# Recognizing the loops and helix face of a GNAT acetyltransferase

The site on this GNAT-family acetyltransferase from Bacteroidota posed a problem of mixed chemistry. One helix offered nonpolar side chains interspersed with glutamates, while nearby loops presented basic residues, an aromatic ring and exposed backbone. A partner had to cover the hydrophobic surface while leaving the polar groups either solvated or hydrogen-bonded.

Target sequence: MIKKLTHQNRTTSEDIRAVFQISYAVEAELLQATDFPPLKRPLEAFTNSDNQFFGYYMKDELAAVMEIDKKTASVHIQSLVVQPKYFRKGIGRKLVAHAFEQYQTPLFTVETGLANEPATQLYLQMGFSKVLEYDTEYGIRKVRFEKVCSD

Starting minibinder, 65 residues: NVFDFEAEFENEEDRREFERLVAQLQAAYMRLQEMEARGEEGTAEYARLEDYFYSLARQILRFLL

Predicted complex (target, then binder):
């Protein structure tokens, strides 16, 4: 079950952050990152965010979160995180599909670490195309994906 | 962002070990949060628990690859 989250509520922000921290800890190991900015995001940066948050629930448990930065001419998937307990269940794909259903935009964008092969394969399978790579200040090479929409 | 394809574990023993590691990771996260609420980030115990937390993440990663 996918819900739009009321992330301004402190308890909701705490639940979101827990999913982010646990999920990004595994990604940090995959990328061999020692200074990984997503793990440094304080609670207030969730509570006060102008982004939209969607949660995938397994019964009463928040299994995954998608964070959307809606821009004038595009929709950016800022974060897509799944709790390790719920890996291997296609939840990330379902959240990306939900973004396509919820937004009418000429362009969807997303970025991930180049070494995050599960994520890069997901975005390719969902109709994104790789458009560029770049090195970050914290030693990780990232890849940007775009999906152009005719309407 | 770490995602999986829908794939079965090679055997039941591996599935149980993966689930046990994930439960330990979640418990370690909660213990870290409790210590942070008490201002204990600077302690040797916190550092050891943080190292343990990331060691669990590394072990879980091996099941994903």
């Amino acid at each position: 079950m996918i819900k739009k989250l009321t992330h301004q509520n402190r308890t909701t922000s705490e639940d979101i952050r827990a999913v982010f921290q646990i999920s990004y800890a595994v990604e940090a190991e995959l990328l061999q990152a020692t200074d990984f900015p997503p793990l440094k995001r304080p609670l207030e940066a969730f509570t006060n965010s102008d982004n939209q948050f969607f949660g995938y629930y397994m019964k009463d448990e928040l299994a995954a979160v998608m964070e959307i930065d809606k821009k004038t001419a595009s929709v950016h998937i800022q974060s897509l995180v799944v709790q390790p307990k719920y890996f291997r269940k296609g939840i990330g794909r379902k959240l990306v599909a939900h973004a396509f259903e919820q937004y009418q935009t000429p362009l969807f964008t997303v970025e991930t670490g180049l070494a995050n092969e599960p994520a890069t394969q997901l975005y390719l399978q969902m109709g994104f195309s790789k458009v560029l790579e770049y090195d970050t200040e914290y030693g990780i090479r990232k890849v940007r994906f775009e999906k152009v929409c005719s309407d | 962002n770490v995602f999986d394809f829908e794939a079965e574990f090679e055997n039941e023993e591996d599935r149980r070990e993966f689930e046990r590691l994930v439960a330990q990771l979640q418990a370690a996260y909660m213990r870290l949060q409790e210590m942070e609420a008490r201002g204990e980030e600077g302690t040797a115990e916190y550092a050891r628990l943080e190292d343990y937390f990331y060691s669990l993440a590394r072990q879980i990663l091996r099941f994903l690859l």

All structures and outcomes described here were model predictions, not experimental results.

Initially, the binder laid two helices across the target's helix around I22–L30 and loop around Q83–R88, and its N-terminal loop reached toward target L80 and A119. Each candidate was made from, and compared with, the best design so far.

## Around the target's P84–R88 loop

With D4S/L61Y in place, the binder was predicted to fall far behind the starting design. Binder D4 had hydrogen-bonded to the backbone of target R88, and L61 had rested on target V26, E29 and L30. The candidate could not be placed reliably, so a lost carboxylate and an oversized ring both remained possible causes.

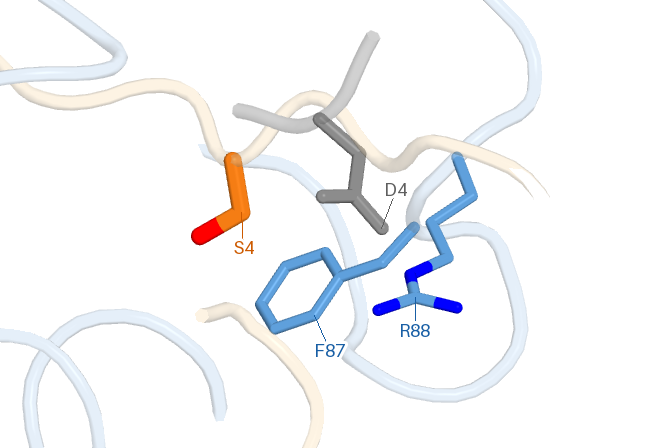
D4S near target F87 and R88, with the candidate overlaid on the earlier pose, the old side chain gray, the new one orange and target residues blue. Dashes in these pictures mark polar contacts in a single prediction; the text follows the consensus of the predictions, so the two can differ.

Introduced into the binder's loop, E8P was neutral for predicted binding. The glutamate had only grazed target R88, whereas the backbones of binder P8 and A7 both hydrogen-bonded to it. These added bonds brought no evident advantage.

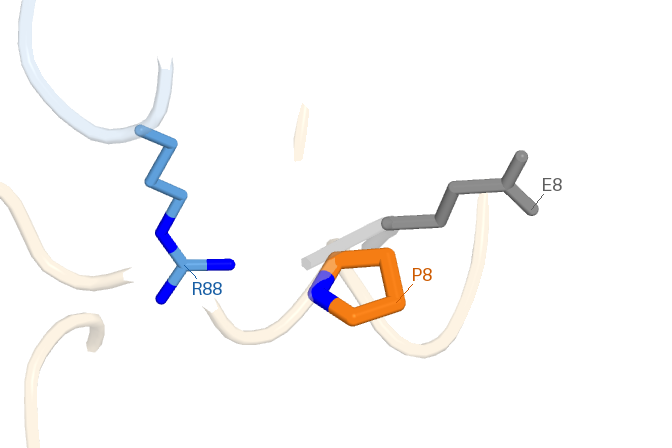
E8P beside target R88.

Consider F18I, in the binder's first helix. It left computed binding unchanged. The phenylalanine had brushed target P84 and F87, and isoleucine made no lasting contact, suggesting that the ring had contributed little.

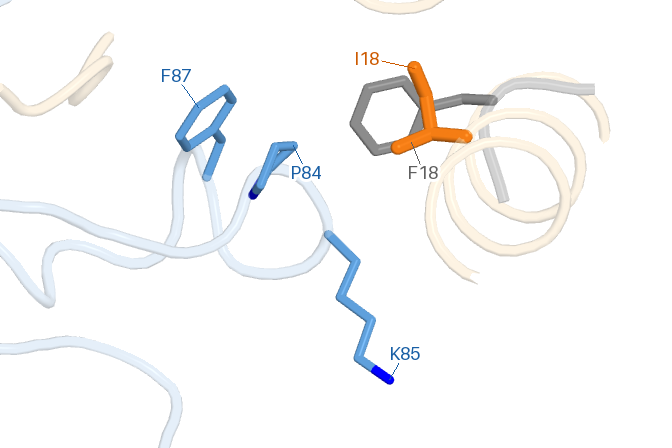
F18I near target P84, K85 and F87.

With F18I/F53I, the modelled binder appeared to match the starting design. This time I18 met target K85, while position 53, in the second helix, lost its hold on target A25. Binder Y29 picked up that alanine, perhaps compensating.

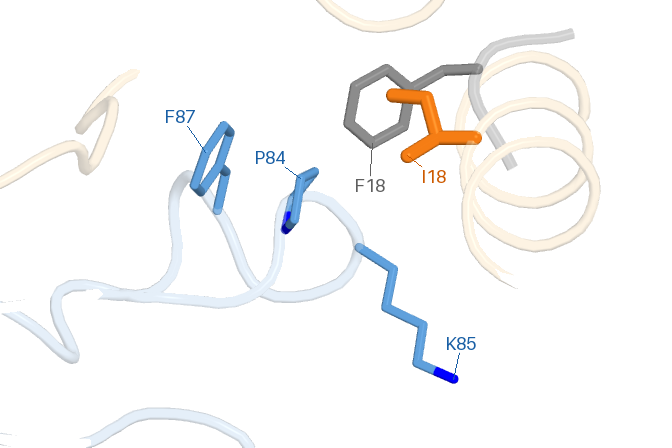
F18I from the F18I/F53I candidate, with target P84, K85 and F87.

Introduced together, V2A/F18W made no difference to predicted binding. The alanine lay against target L80 instead of V26, E27 and F87, while the broad tryptophan ring reached target F87 and R88. A gain at one position may have offset a loss at the other.

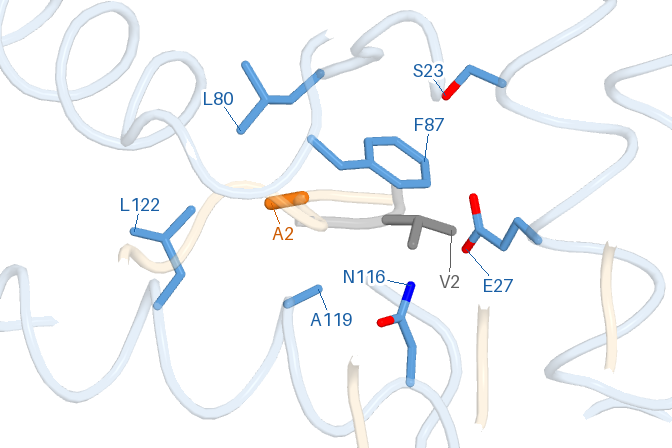
V2A among target E27, L80, F87 and A119.

## The N-terminal loop and the helix contacts

The pair F3Y/L64Q did not alter computed binding. Binder F3 had nestled among target L80, A119 and L122, but the more polar tyrosine lay on P118. Near the binder's C-terminus, glutamine preserved the leucine's contact with target F87.

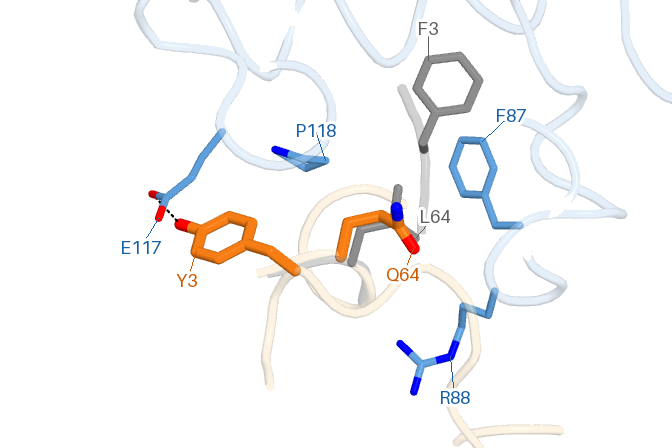
F3Y/L64Q near target F87, R88 and P118, with the old binder overlaid on the new pose.

With V2Q/F3Y in place, the binder was predicted to equal the starting design. Both positions gave up their hydrophobic contacts, Q2 merely skimming target V82 and Y3 skimming F87. This tolerance suggested that the loop's tip was contributing little in this design.

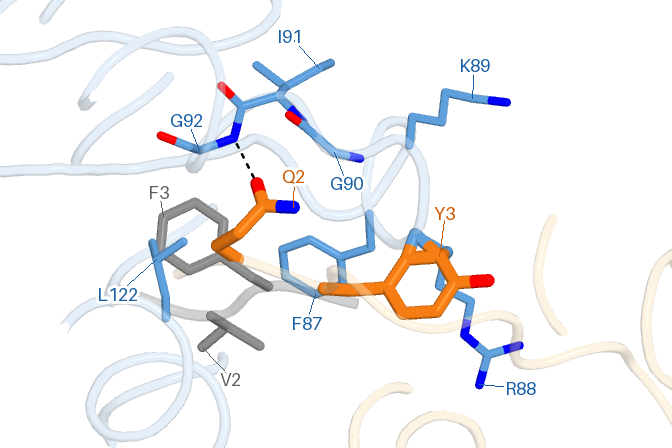
V2Q/F3Y near target F87–G92 and L122, with the old binder overlaid on the new pose.

In this binder, F5L/Q26M was a neutral change for modelled affinity. Position 5 moved from the fringe of target R88 onto L122. Methionine traded a hydrogen bond to target Q83 for nonpolar contact with I22 and P84, with no apparent net benefit.

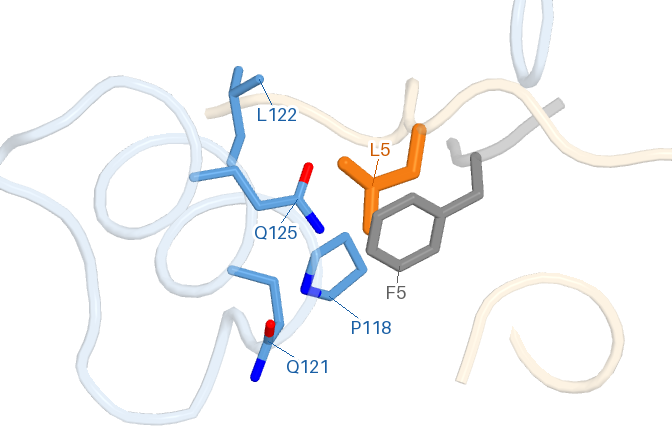
F5L near target P118, Q121, L122 and Q125.

Take N1H/F3Q, which left predicted binding where it was. The backbone of binder N1 had bonded to target E27 and N116; histidine instead lay against Y24 and E27 and paired its backbone with that of L80. Binder Q3 left the nonpolar patch for target F87, while binder V2 moved onto target L80, possibly standing in for the lost ring.

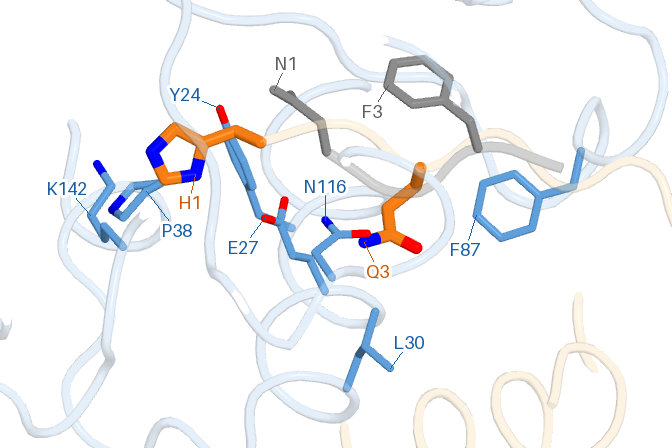
N1H/F3Q among target Y24, E27, F87 and N116.

With E6R/Y54F, the binder was predicted to outbind the starting design, and this became the best design so far. Arginine kept the contact with target K89 and added G90. Phenylalanine covered target A25 and L39 as tyrosine had, and shedding a hydroxyl may have suited that nonpolar surface, although neither substitution was tested alone.

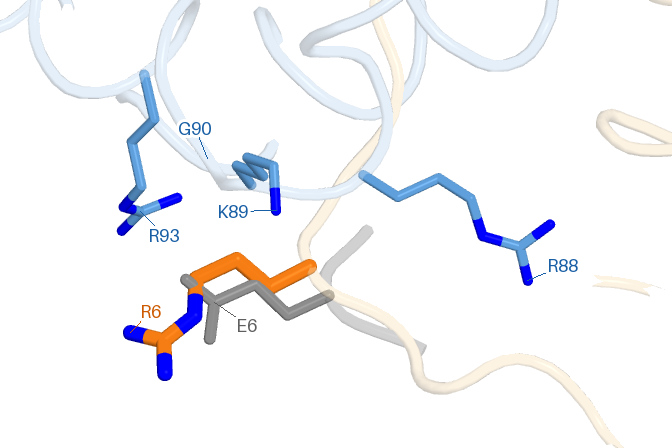
E6R beside target R88, K89, G90 and R93.

Introduced into that design, F5K/R6E improved predicted binding and was carried forward with Y54F. Position 5 left target Q121 for a faint contact with R88, and the restored glutamate touched only target K89. These sparser contacts did not explain the gain, but the arginine was evidently dispensable.

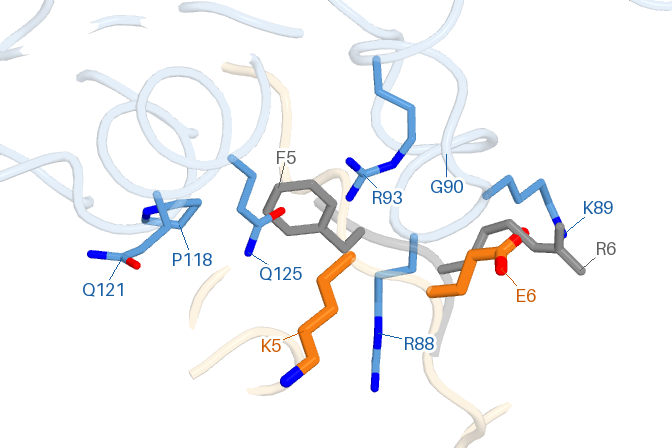
F5K/R6E near target R88, K89, R93 and Q121.

## The N-terminal tip and the aromatic patch

Now consider N1V/F54K. It weakened computed binding. In the best design so far, binder N1 lay against target Y24, E27 and L80 and hydrogen-bonded to the L80 backbone. Valine kept the main-chain bonds to target S23, E27 and V82 but could not supply that side-chain bond. Lysine abandoned target A25 and L39 for E29, so either loss could have been responsible.

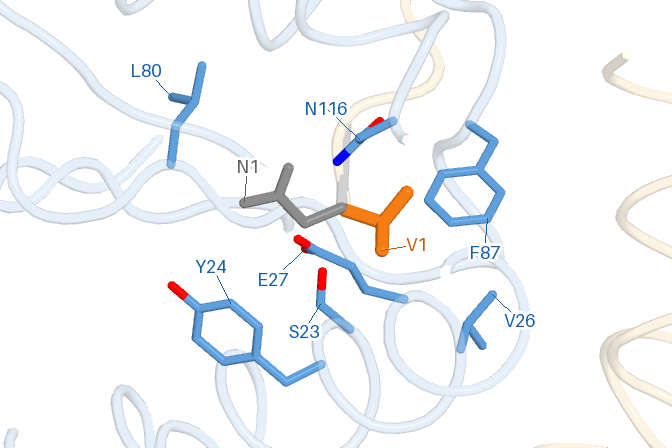
N1V among target S23, Y24, E27, L80 and F87.

With F53V alone, the modelled binder underperformed the best design so far. The ring had covered target I22 and A25, whereas valine scarcely reached A25, and binder Y29 and A57 also lost contacts. Reach seemed to matter here, though perhaps only in this setting, since isoleucine had been tolerated earlier alongside F18I.

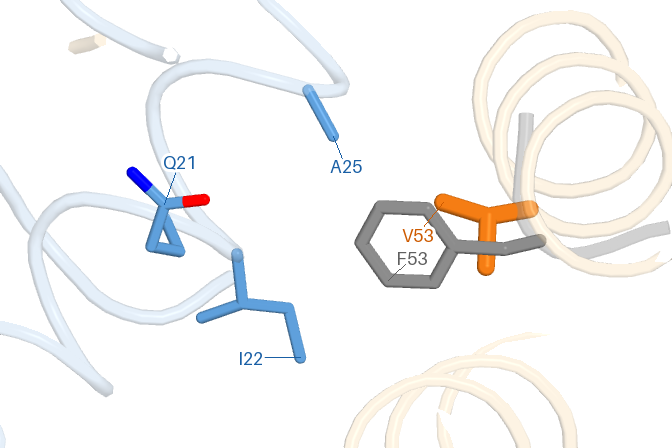
F53V facing target Q21, I22 and A25.

Introduced at the tip, V2I/F3Y was a setback for predicted binding. By this stage binder V2 occupied the patch formed by target L80, V82 and A119, while F3 lay on target V26, F87 and P118 and paired backbones with R88. Isoleucine moved toward the target's V26–L30 stretch, and tyrosine took over the patch, bonding to target Y123. That bond apparently did not repay the rearrangement and the lost backbone pairing.

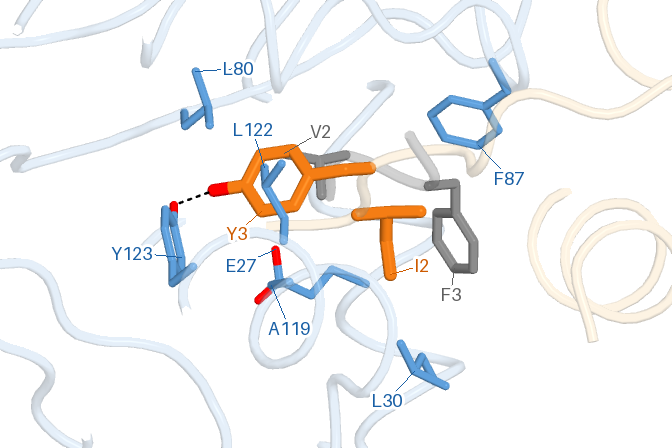
V2I/F3Y among target E27, L30, L80, A119 and Y123.

As for F3Y/Y29F, it did not change computed binding. Binder Y3 settled on target P118, A119 and L122 without the R88 pairing, so losing that bond was not always costly. Binder F29 retained target A18, Q21 and I22, suggesting that the ring sufficed for those contacts.

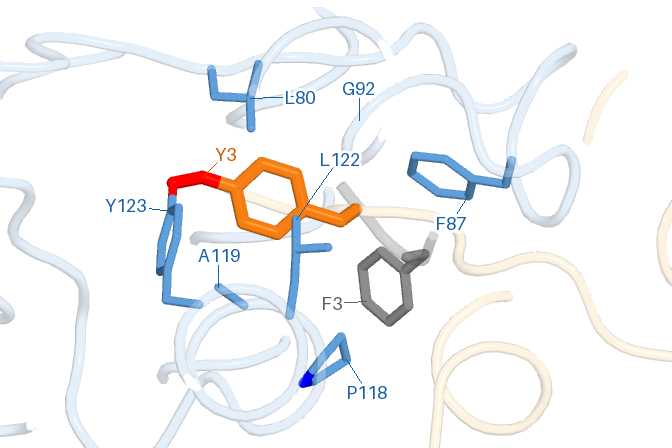
F3Y near target F87, P118, A119 and L122.

## Along target Q83–R88

With V22T/Q26V in the first helix, the binder was expected to match the best design so far. Threonine, similar in shape to valine, stayed on target P84 and K85. Binder position 26 lost its hydrogen bond to target Q83, again without evident cost.

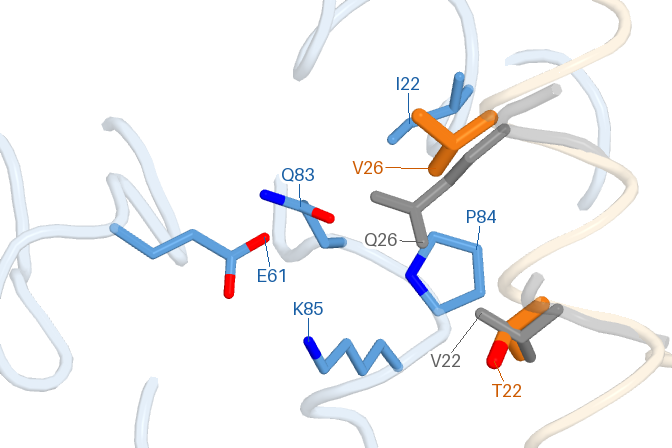
V22T/Q26V beside target I22, Q83, P84 and K85.

Introduced jointly, F9L/F63K was neutral for modelled binding. Both binder positions only brushed target R88 before and after, as might be expected of peripheral sites with little need for a ring.

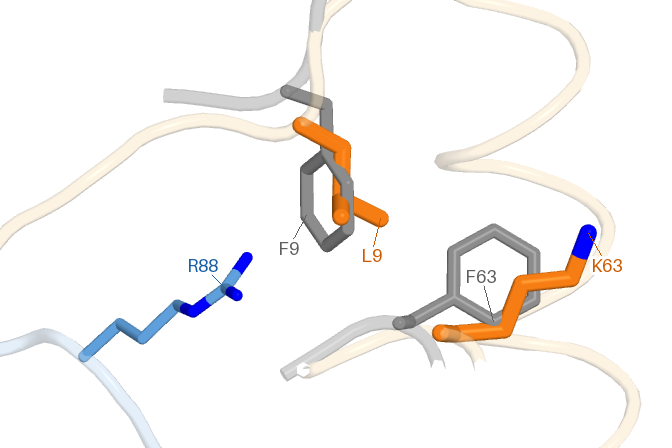
F9L/F63K near target R88.

## The N-terminus between target E27 and A119

Consider the single substitution N1E. It helped predicted binding and was carried forward. Glutamate kept the main-chain bonds to target S23, E27 and V82, exchanging contacts with Y24 and L80 for contact with F87 and a hydrogen bond to N116. Binder V2 also gained target P118. This seating presumably outweighed any repulsion from the nearby carboxylate of target E27.

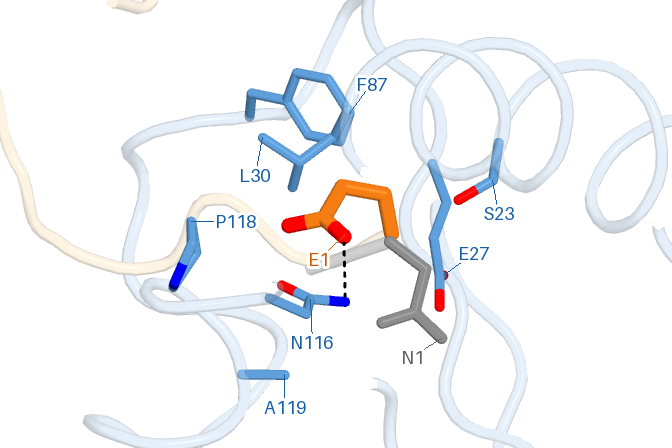
N1E among target S23, E27, F87 and N116.

With V2Q/F3Y in this background, the binder was predicted to fall far short of the best design so far. Neither residue kept a stable contact, and binder E1 lost its bonds to target S23 and E27. Because F3Y had been tolerated alongside Y29F, the likelier cause was a polar glutamine at valine's hydrophobic seat. The same pair had been neutral in the starting design, suggesting that binding had since come to depend on the tip.

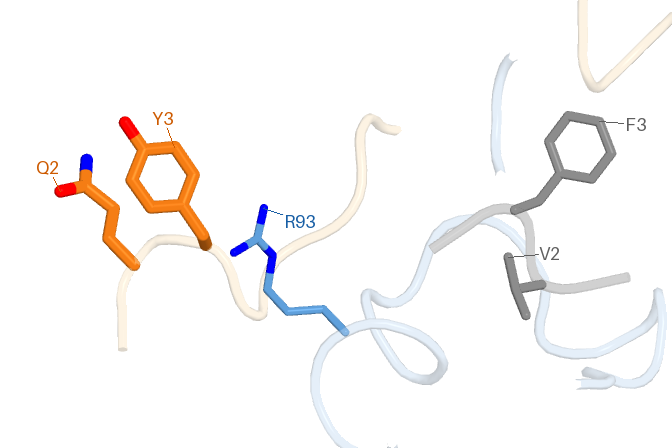
V2Q/F3Y with target R93, the old binder overlaid on the new pose.

## The whole interface

The best design overall carried N1E/F5K/Y54F and was predicted to bind far better than the start, with a confidently modelled interface.

Final sequence: EVFDKEAEFENEEDRREFERLVAQLQAAYMRLQEMEARGEEGTAEYARLEDYFFSLARQILRFLL

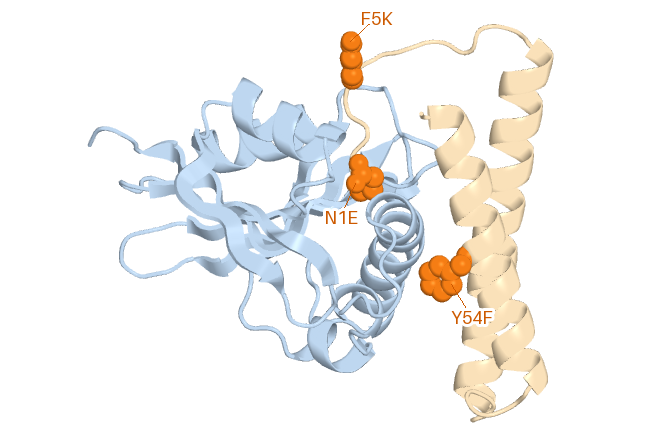
The final complex, with the target pale blue, the binder pale orange and the N1E/F5K/Y54F side chains as orange spheres.

The predictions favored a binder anchored through its N-terminal loop. They preferred glutamate at position 1, bonded to target N116, and a compact hydrophobic valine at position 2, against target L80, V82, P118 and A119. An aromatic ring at position 3 covered target F87 and P118. Binder D4, never varied alone, bonded to the backbone of target I91–R93 and formed a salt bridge with R93. Lysine at position 5 and glutamate at 6 were favored as a pair.

Along the target's helix, the favored design placed aromatic rings at binder positions 29, 53 and 54, aliphatic A57 and L61 beside them, and R58 opposite target E29. Binder positions 8, 9, 18, 22, 26 and 63 tolerated the substitutions tried. Once the tip was seated, the predictions argued against valine at position 53, a larger or polar residue at 2 combined with tyrosine at 3, and valine at 1 combined with lysine at 54. In the starting design, they strongly disfavored removing the carboxylate at 4 while enlarging residue 61.